# Reading a Nanobody Interface, One Swap at a Time

Our target today is a DUF86 domain-containing protein from Actinomycetota.

Target sequence: MVDTDRVRRLLVMLERYRDLLAEDAPDPFRRRHLVQTAAQICIDLANHVIAADGHRTPRDYGDAFRVLAEVGVLDDGLAGRMIALAGARNLIVHLYAEVDDELLARSIRDGGLDDLGAFAARIAALAA

Starting nanobody, numbered sequentially along the chain: EVQLVESGGGLVQAGGSLRLSCVASGITEPLLIMAWYRQPPGNERDWVATIVGSSTAYADSVKGRFTVSRDNAKNTLYLQMNSLEPEDTATYYCWDLDNKIWGQGTLVTVSS

The two are predicted to dock like this:
Amino acid sequence: MVDTDRVRRLLVMLERYRDLLAEDAPDPFRRRHLVQTAAQICIDLANHVIAADGHRTPRDYGDAFRVLAEVGVLDDGLAGRMIALAGARNLIVHLYAEVDDELLARSIRDGGLDDLGAFAARIAALAA
Amino acid sequence: EVQLVESGGGLVQAGGSLRLSCVASGITEPLLIMAWYRQPPGNERDWVATIVGSSTAYADSVKGRFTVSRDNAKNTLYLQMNSLEPEDTATYYCWDLDNKIWGQGTLVTVSS
């Protein structure tokens, strides 16, 4: 059973980061940090749900979203896009010289914000 | 104290539309995370839709037919229900995750 107070706090923070990413911010390093943190919040939410409901232990951060798709929390399309978000987070953290800031900006603008919101709304539905 | 009051239920023919409202009172700031649930006669309460900020999610059975929205100035959550089917017959409840409070429900009956 999920910890509803923890889920609420993480969802509030995720919404704050979505708002910051939606602002017209010209600083690519600020964008990297915002994406990294938003992705980490999503990973933490996924892992919390997985542990609370006793699902399969994920092998890596992206696999957490595969587990949520396997159990019907996420559809395959959204799960795939959240797996890509985990990949972007890993690139920012471990291979920061390889980050394509223009691609990152386009990805956020062209659906990434909506994906974060859709994920948030699906997780919130589990807390009732 | 926070209270949720649903309204807008009633009897409607299949294919029709209805808009439910849920008014929150006793709050000091807008609610972030709210949802609609429904309880069909003789059954368990089922999730219908959730709103987090401006982001929404829907149960598969209502996707494309129902729309959740809100007006923060009026502290009101809405559920627009279109293309209603007899299987949508239920008592509809508003849920506020922030305060962990249910409304008392509003009955929707869809006749064939």

Everything that follows, structures and binding effects alike, comes from computer models; no one has yet checked any of it at the bench.

## 1. Ser55 to Ile

Binding was evaluated computationally for the Ser55 to Ile swap, which is predicted to hurt binding badly. The parent sequence stays as it is. Ser55 sits in CDR2, where its modelled side chain hydrogen-bonds to the target's Arg18 and rests against the target's Gly117. Isoleucine cannot make that hydrogen bond, and the model offers no trustworthy placement for the mutant. A likely reason is that a bulky, greasy side chain suits this polar, close-fitting spot poorly.

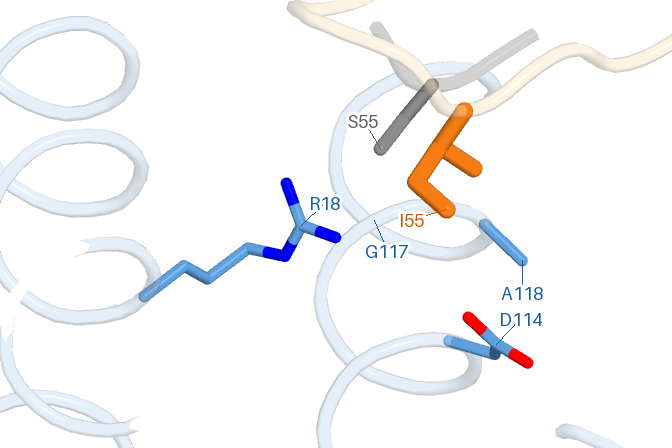
Close-up of Ser55 to Ile, with the old side chain in gray, the new one in orange and the target's Arg18, Asp114, Gly117 and Ala118 in blue. Here and below, any dashes link polar atoms that lie close in one sampled model; only those that persist from model to model count as bonds in the text.

## 2. Lys100 to Phe

In silico, Lys100 to Phe should lower affinity for the target, so we keep the parent sequence. Lys100 is in CDR3, and in the parent its positive charge pairs with the target's negative Asp5 in a salt bridge. Phenylalanine carries no charge, so that pairing has to go. The mutant's own contacts can't be read with any confidence, but the lost charge pair probably accounts for at least part of the drop.

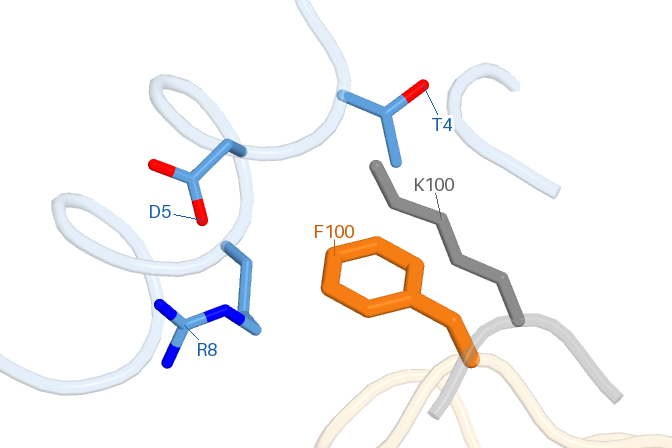
Close-up of Lys100 to Phe beside the target's Thr4, Asp5 and Arg8.

## 3. Ser55 to Gly

Ser55 to Gly in the binder is expected to raise affinity for the target by a large margin, and the mutant becomes the new parent sequence. Back in CDR2, the swap removes the whole side chain, including its hydrogen bond to the target's Arg18. What remains is light contact with Arg18, Gly117 and Ala121. Elsewhere, the binder's Lys63 now forms a salt bridge with the target's Asp75. Perhaps the smallest residue simply fits best here, and the closer fit outweighs the missing hydrogen bond.

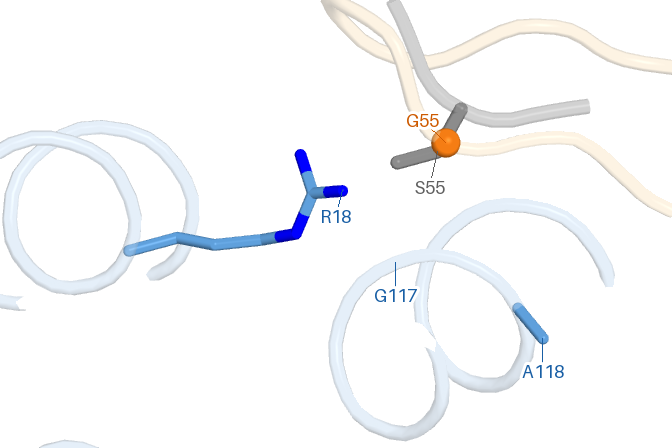
Close-up of Ser55 to Gly beside the target's Arg18, Gly117 and Ala118.

## 4. Glu29 to His

Binding was evaluated in the model for Glu29 to His, which is predicted to hurt binding severely. The parent sequence holds. Glu29 belongs to CDR1, and here we meet a puzzle: neither the glutamate nor the histidine that replaces it has a lasting contact with the target. The swap does remove a negative charge, but the contacts give us no explanation for so large a loss.

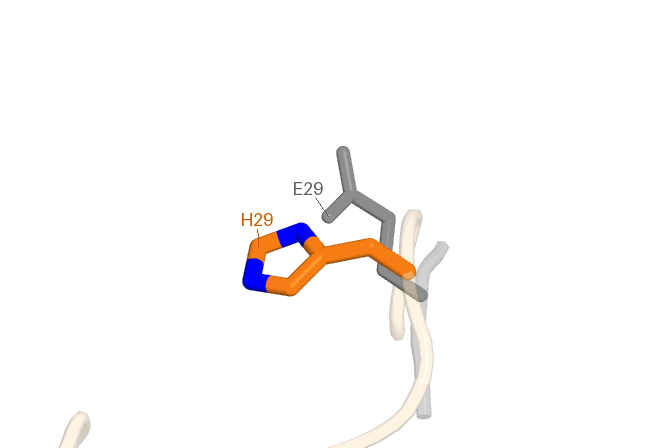
Close-up of Glu29 to His, where no target residue is close enough to be drawn.

## 5. Gly55 to Asn

In silico, Gly55 to Asn should lower affinity for the target dramatically, and the parent sequence is unchanged. We are at the CDR2 glycine again, which lies lightly against the target's Arg18, Gly117 and Ala121. Asparagine is polar and could in principle hydrogen-bond, yet the model finds no dependable position for it. Size is the plainest suspect: even a modest side chain may be too much at this point.

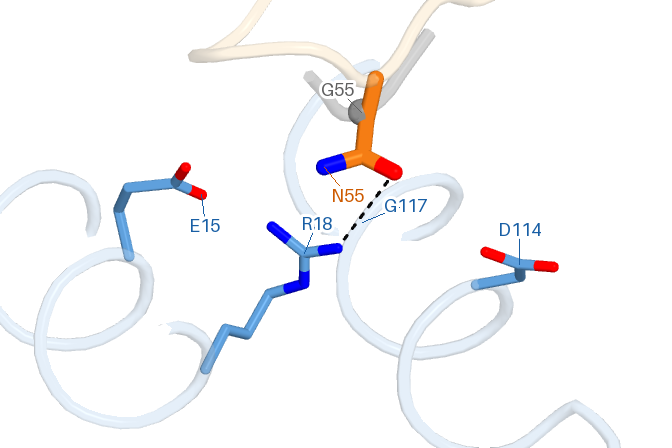
Close-up of Gly55 to Asn beside the target's Glu15, Arg18, Asp114 and Gly117.

## 6. Val52 to Leu

Val52 to Leu in the binder is expected to lower affinity for the target sharply, so the parent sequence carries on. Val52, also in CDR2, nestles against two small helix residues of the target, Ala120 and Ala121. Leucine is just as greasy but one carbon larger. The model gives no reliable picture of the new contacts, so we reason from the old ones: the pocket beside these alanines may have no space for the extra carbon.

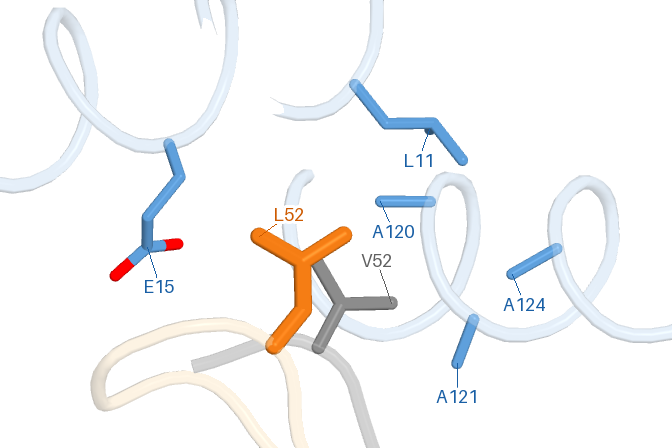
Close-up of Val52 to Leu beside the target's Leu11, Glu15, Ala120, Ala121 and Ala124.

## 7. Leu32 to Asp

Binding was evaluated computationally for Leu32 to Asp, which is predicted to hurt binding heavily. We stay with the parent sequence. In CDR1, Leu32 lies against the target's Val12 and the side of its Glu15. Aspartate trades that greasy surface for a negative charge, and the mutant has no interface we can trust. The inference is straightforward: a charge is a poor partner for Val12, and it should be repelled by the like-charged Glu15.

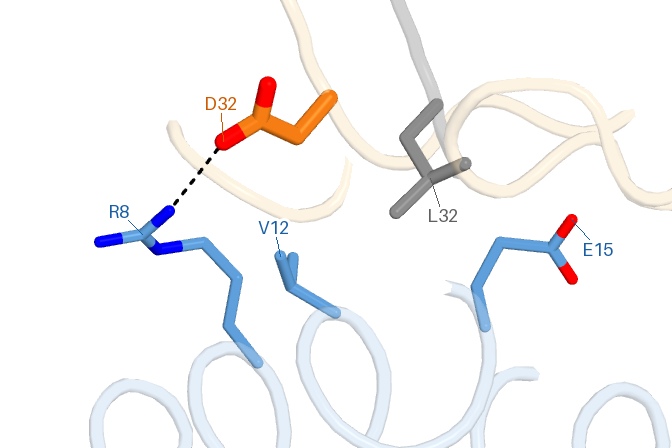
Close-up of Leu32 to Asp beside the target's Arg8, Val12 and Glu15.

## 8. Ala57 to Leu

In silico, Ala57 to Leu should lower affinity for the target by a wide margin, and the parent sequence remains. Ala57 sits towards the end of CDR2, touching the target's Ala121 and Arg122. One might hope that a larger greasy side chain would cover more of the helix. Instead, the model can't place the mutant convincingly. Probably the alanine already fills the available gap, leaving leucine nowhere to go.

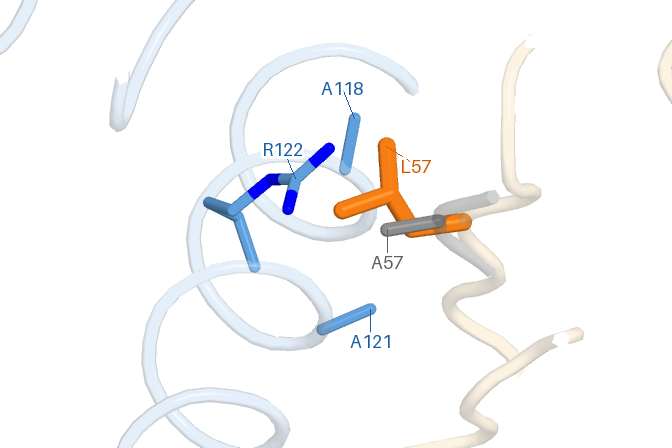
Close-up of Ala57 to Leu beside the target's Ala118, Ala121 and Arg122.

## 9. Gly55 to Arg

Gly55 to Arg in the binder is expected to lower affinity for the target very substantially; the parent sequence is retained. The glycine's light touch on the target's Arg18, Gly117 and Ala121 gives way to a long, positively charged side chain whose position remains uncertain. Bulk is the likely trouble, and placing a positive charge near the target's own Arg18 can hardly help.

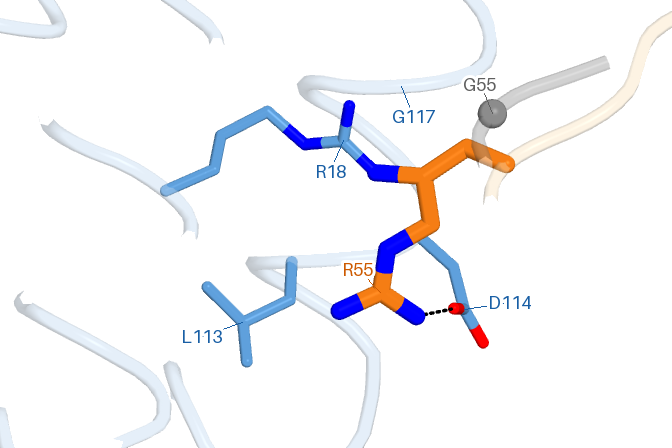
Close-up of Gly55 to Arg beside the target's Arg18, Leu113, Asp114 and Gly117.

## 10. Ile33 to Leu

Binding was evaluated in the model for Ile33 to Leu, which is predicted to hurt binding greatly. The parent sequence stands. Ile33, in CDR1, rests on the target's Leu11 and on the side chain of its Arg8. Now, isoleucine and leucine have the same atoms and much the same greasiness; only the branching differs. Since the mutant yields no confident set of contacts, we can say only that side-chain shape may matter here.

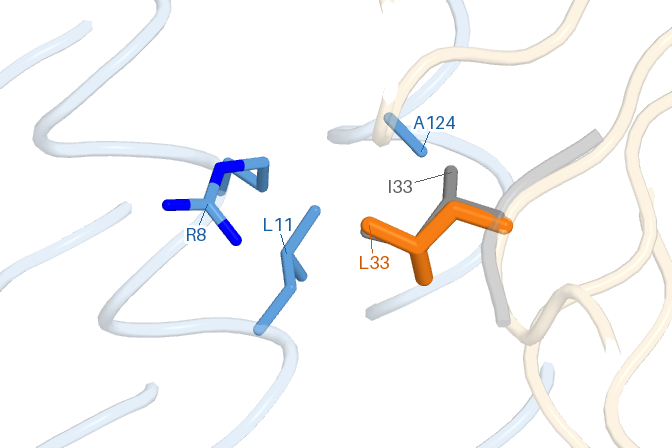
Close-up of Ile33 to Leu beside the target's Arg8, Leu11 and Ala124.

## 11. Ser54 to Pro

In silico, Ser54 to Pro should lower affinity for the target profoundly, and we return to the parent sequence. Ser54, next door to Gly55 in CDR2, only grazes the target's Glu15 and Arg18. This time the new contact is readable: proline sits more firmly against Arg18, while the brush with Glu15 disappears. Judged on contacts alone, that looks like a fair exchange, so they do not explain the size of the loss.

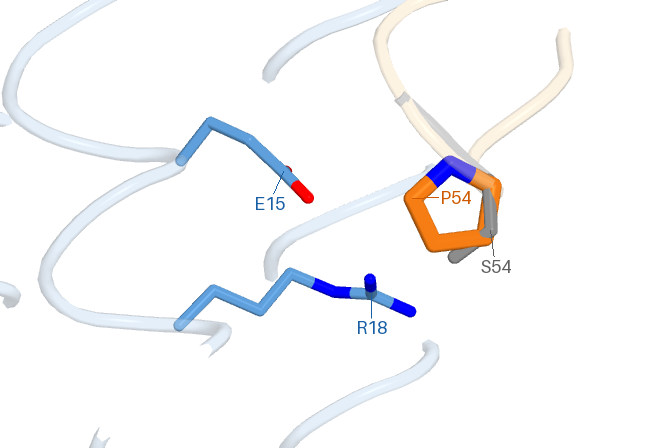
Close-up of Ser54 to Pro beside the target's Glu15 and Arg18.

## 12. Ala57 to Trp

Ala57 to Trp in the binder is expected to lower affinity for the target markedly, by a large step, so the parent sequence is kept. We have the same small alanine against the target's Ala121 and Arg122, now replaced by the bulkiest side chain of all. No credible placement emerges. As with leucine at this position, the simplest reading is crowding: the aromatic ring brings more surface than the site can take.

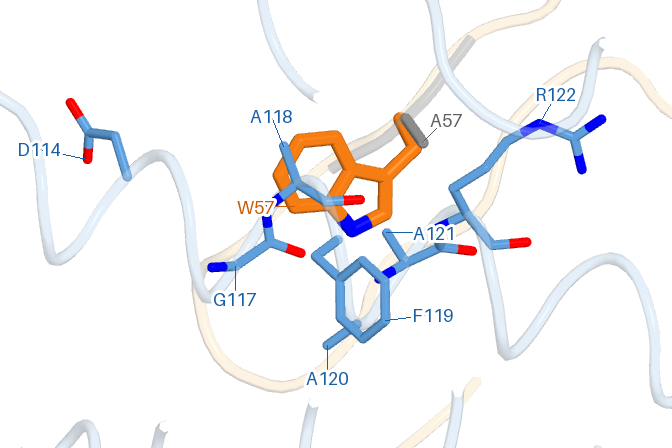
Close-up of Ala57 to Trp, with the mutant laid onto the earlier design's pose, beside the target's Asp114, Gly117, Ala118, Phe119, Ala120, Ala121 and Arg122.

## 13. Gly55 to Leu

Binding was evaluated computationally for Gly55 to Leu, which is predicted to hurt binding drastically. The parent sequence does not change. Leucine would add greasy surface where glycine only skims the target's Arg18, Gly117 and Ala121, but the model cannot settle on where it goes. Nonpolar, polar and charged replacements for this glycine now share the same predicted fate, which points to size as the common problem.

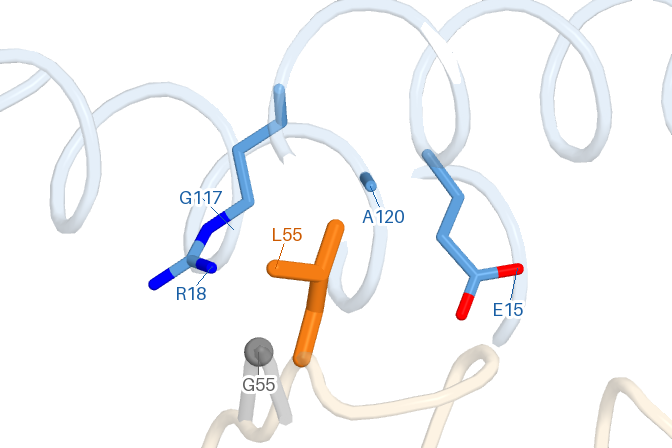
Close-up of Gly55 to Leu beside the target's Glu15, Arg18, Gly117 and Ala120.

## 14. Val52 to Phe

In silico, Val52 to Phe should lower affinity for the target enormously, leaving the parent sequence in place. Valine's contacts are again the target's Ala120 and Ala121. Phenylalanine keeps the greasy character and adds a broad aromatic ring, yet no dependable interface results. Leucine at this position is predicted to fail as well, so too much bulk against the alanines fits both cases.

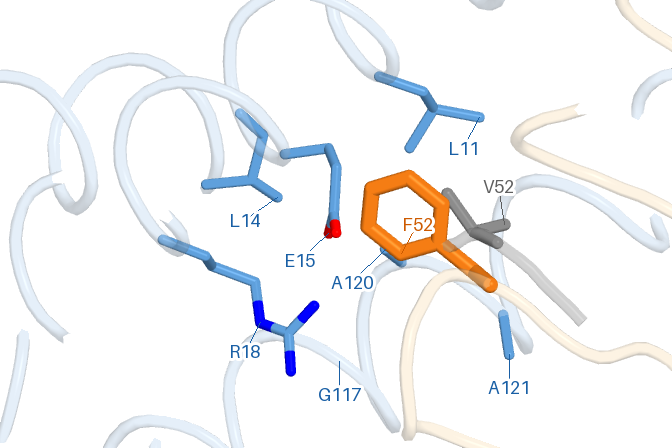
Close-up of Val52 to Phe beside the target's Leu11, Leu14, Glu15, Arg18, Gly117, Ala120 and Ala121.

## 15. Met34 to Ser

Met34 to Ser in the binder is expected to raise affinity for the target, and the mutant becomes the parent sequence. Met34 is in CDR1, but neither methionine nor serine has a steady contact with the target. The changes appear elsewhere. The binder's Glu29 gains a salt bridge with the target's Arg8, while Lys63 loses its bridge to Asp75 and Leu97 lets go of Ala127. The new charge pair may contribute, but with contacts both won and lost, the cause stays open.

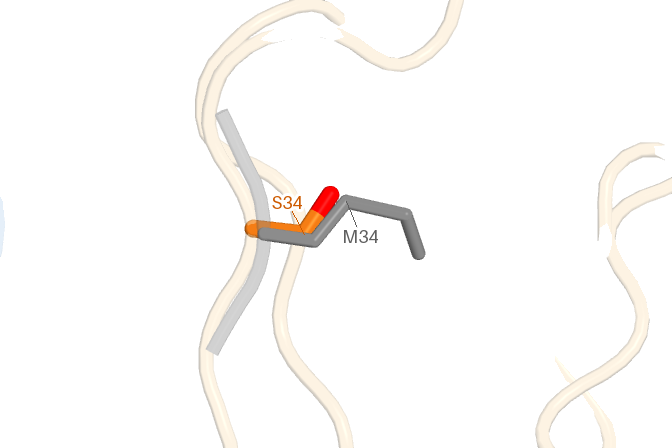
Close-up of Met34 to Ser, where no target residue is close enough to be drawn.

## 16. Thr50 to Ser

Binding was evaluated in the model for Thr50 to Ser, which is predicted to help binding. We take this mutant forward as the parent sequence. Thr50, in CDR2, lies against the target's Ala121. Serine keeps that contact, and its side chain adds a hydrogen bond to the backbone of Ala121. The salt bridge between the binder's Lys63 and the target's Asp75 also returns. Serine retains threonine's hydroxyl but is smaller, which may let it sit more comfortably against the helix.

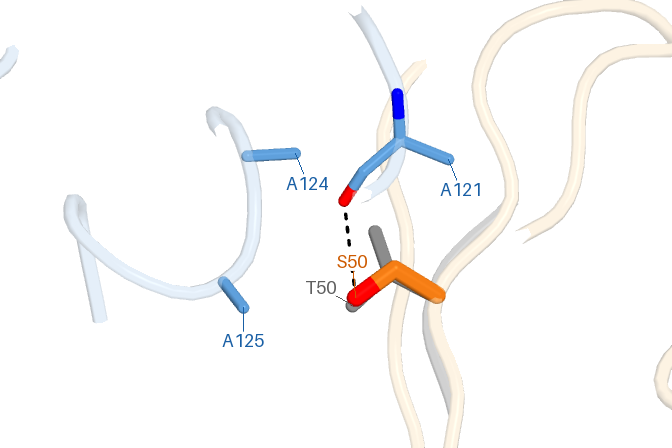
Close-up of Thr50 to Ser beside the target's Ala121, Ala124 and Ala125.

## 17. Trp95 to Ile

In silico, Trp95 to Ile should lower affinity for the target, so the parent sequence stays. Trp95, in CDR3, covers the target's Ala127 and Ala128 at the chain's end. Isoleucine keeps no steady contact there. The neighbouring Leu97 picks up Ala124 and Ala128 but gives up Arg8, and the binder's Trp102 loses Ala128. The likely lesson is that isoleucine lacks the broad aromatic surface needed to cover these alanines.

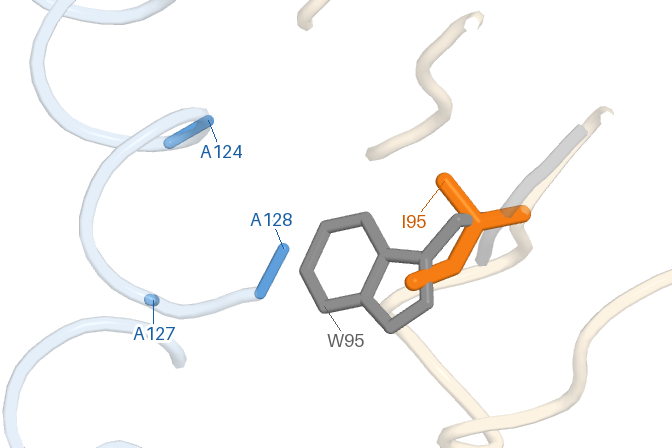
Close-up of Trp95 to Ile beside the target's Ala124, Ala127 and Ala128.

## 18. Ser50 to His

Ser50 to His in the binder is expected to lower affinity for the target to a great extent, and the parent sequence is kept. Serine's contact and hydrogen bond at the target's Ala121 are replaced by a larger ring with no reliable placement. Histidine is polar too, so polarity alone is evidently not enough; its size is the probable obstacle.

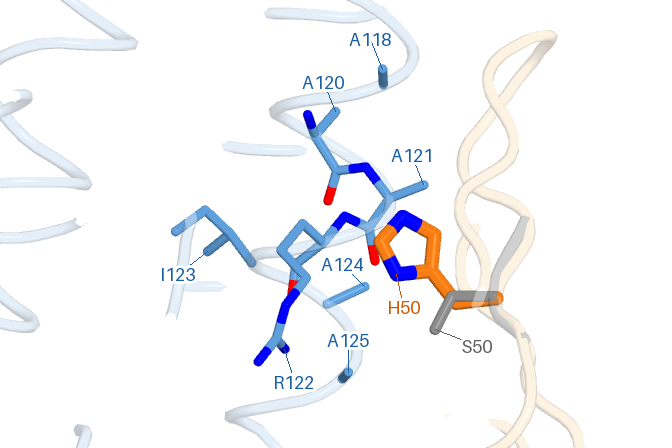
Close-up of Ser50 to His, with the mutant laid onto the earlier design's pose, beside the target's Ala118, Ala120, Ala121, Arg122, Ile123, Ala124 and Ala125.

## The design we end with

The overall best is the parent sequence with Ser55 to Gly, Met34 to Ser and Thr50 to Ser, predicted to bind far better than the starting nanobody.

Final sequence: EVQLVESGGGLVQAGGSLRLSCVASGITEPLLISAWYRQPPGNERDWVASIVGSGTAYADSVKGRFTVSRDNAKNTLYLQMNSLEPEDTATYYCWDLDNKIWGQGTLVTVSS

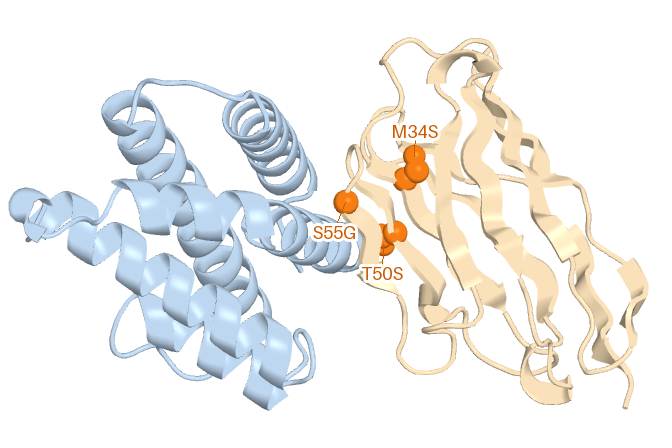
The whole final complex, with the target in pale blue, the binder in pale orange and the side chains that differ from the start as orange spheres.

## What this target wants from a binder

The modelled site is largely a helical surface rich in alanine, with charged residues around it. Against the alanines, the predictions favor small CDR2 side chains: glycine at 55, serine at 50, valine at 52 and alanine at 57. Every larger replacement tried for these four is predicted to do much worse, so avoid adding bulk there, even when it is greasy.

CDR1 supplies nonpolar contact through Leu32 and Ile33. Keep a negative charge away from position 32, and don't assume leucine can stand in for isoleucine at 33. In CDR3, Trp95 is favored for its broad cover over Ala127 and Ala128.

Charges seem to help where they meet their opposites. Lys100 pairs with the target's Asp5, and losing it is predicted to cost affinity. Asp98 and Glu29 both pair with the target's Arg8, and Lys63 with Asp75. Asp98 and Lys63 were never swapped, though, so their own worth is untested even in the model. The same goes for the contacts of Tyr37, Trp47, Leu97 and Trp102.

Some doubts remain. Glu29 and Ser54 are best left alone, and serine is preferred at 34, but the contacts don't tell us why.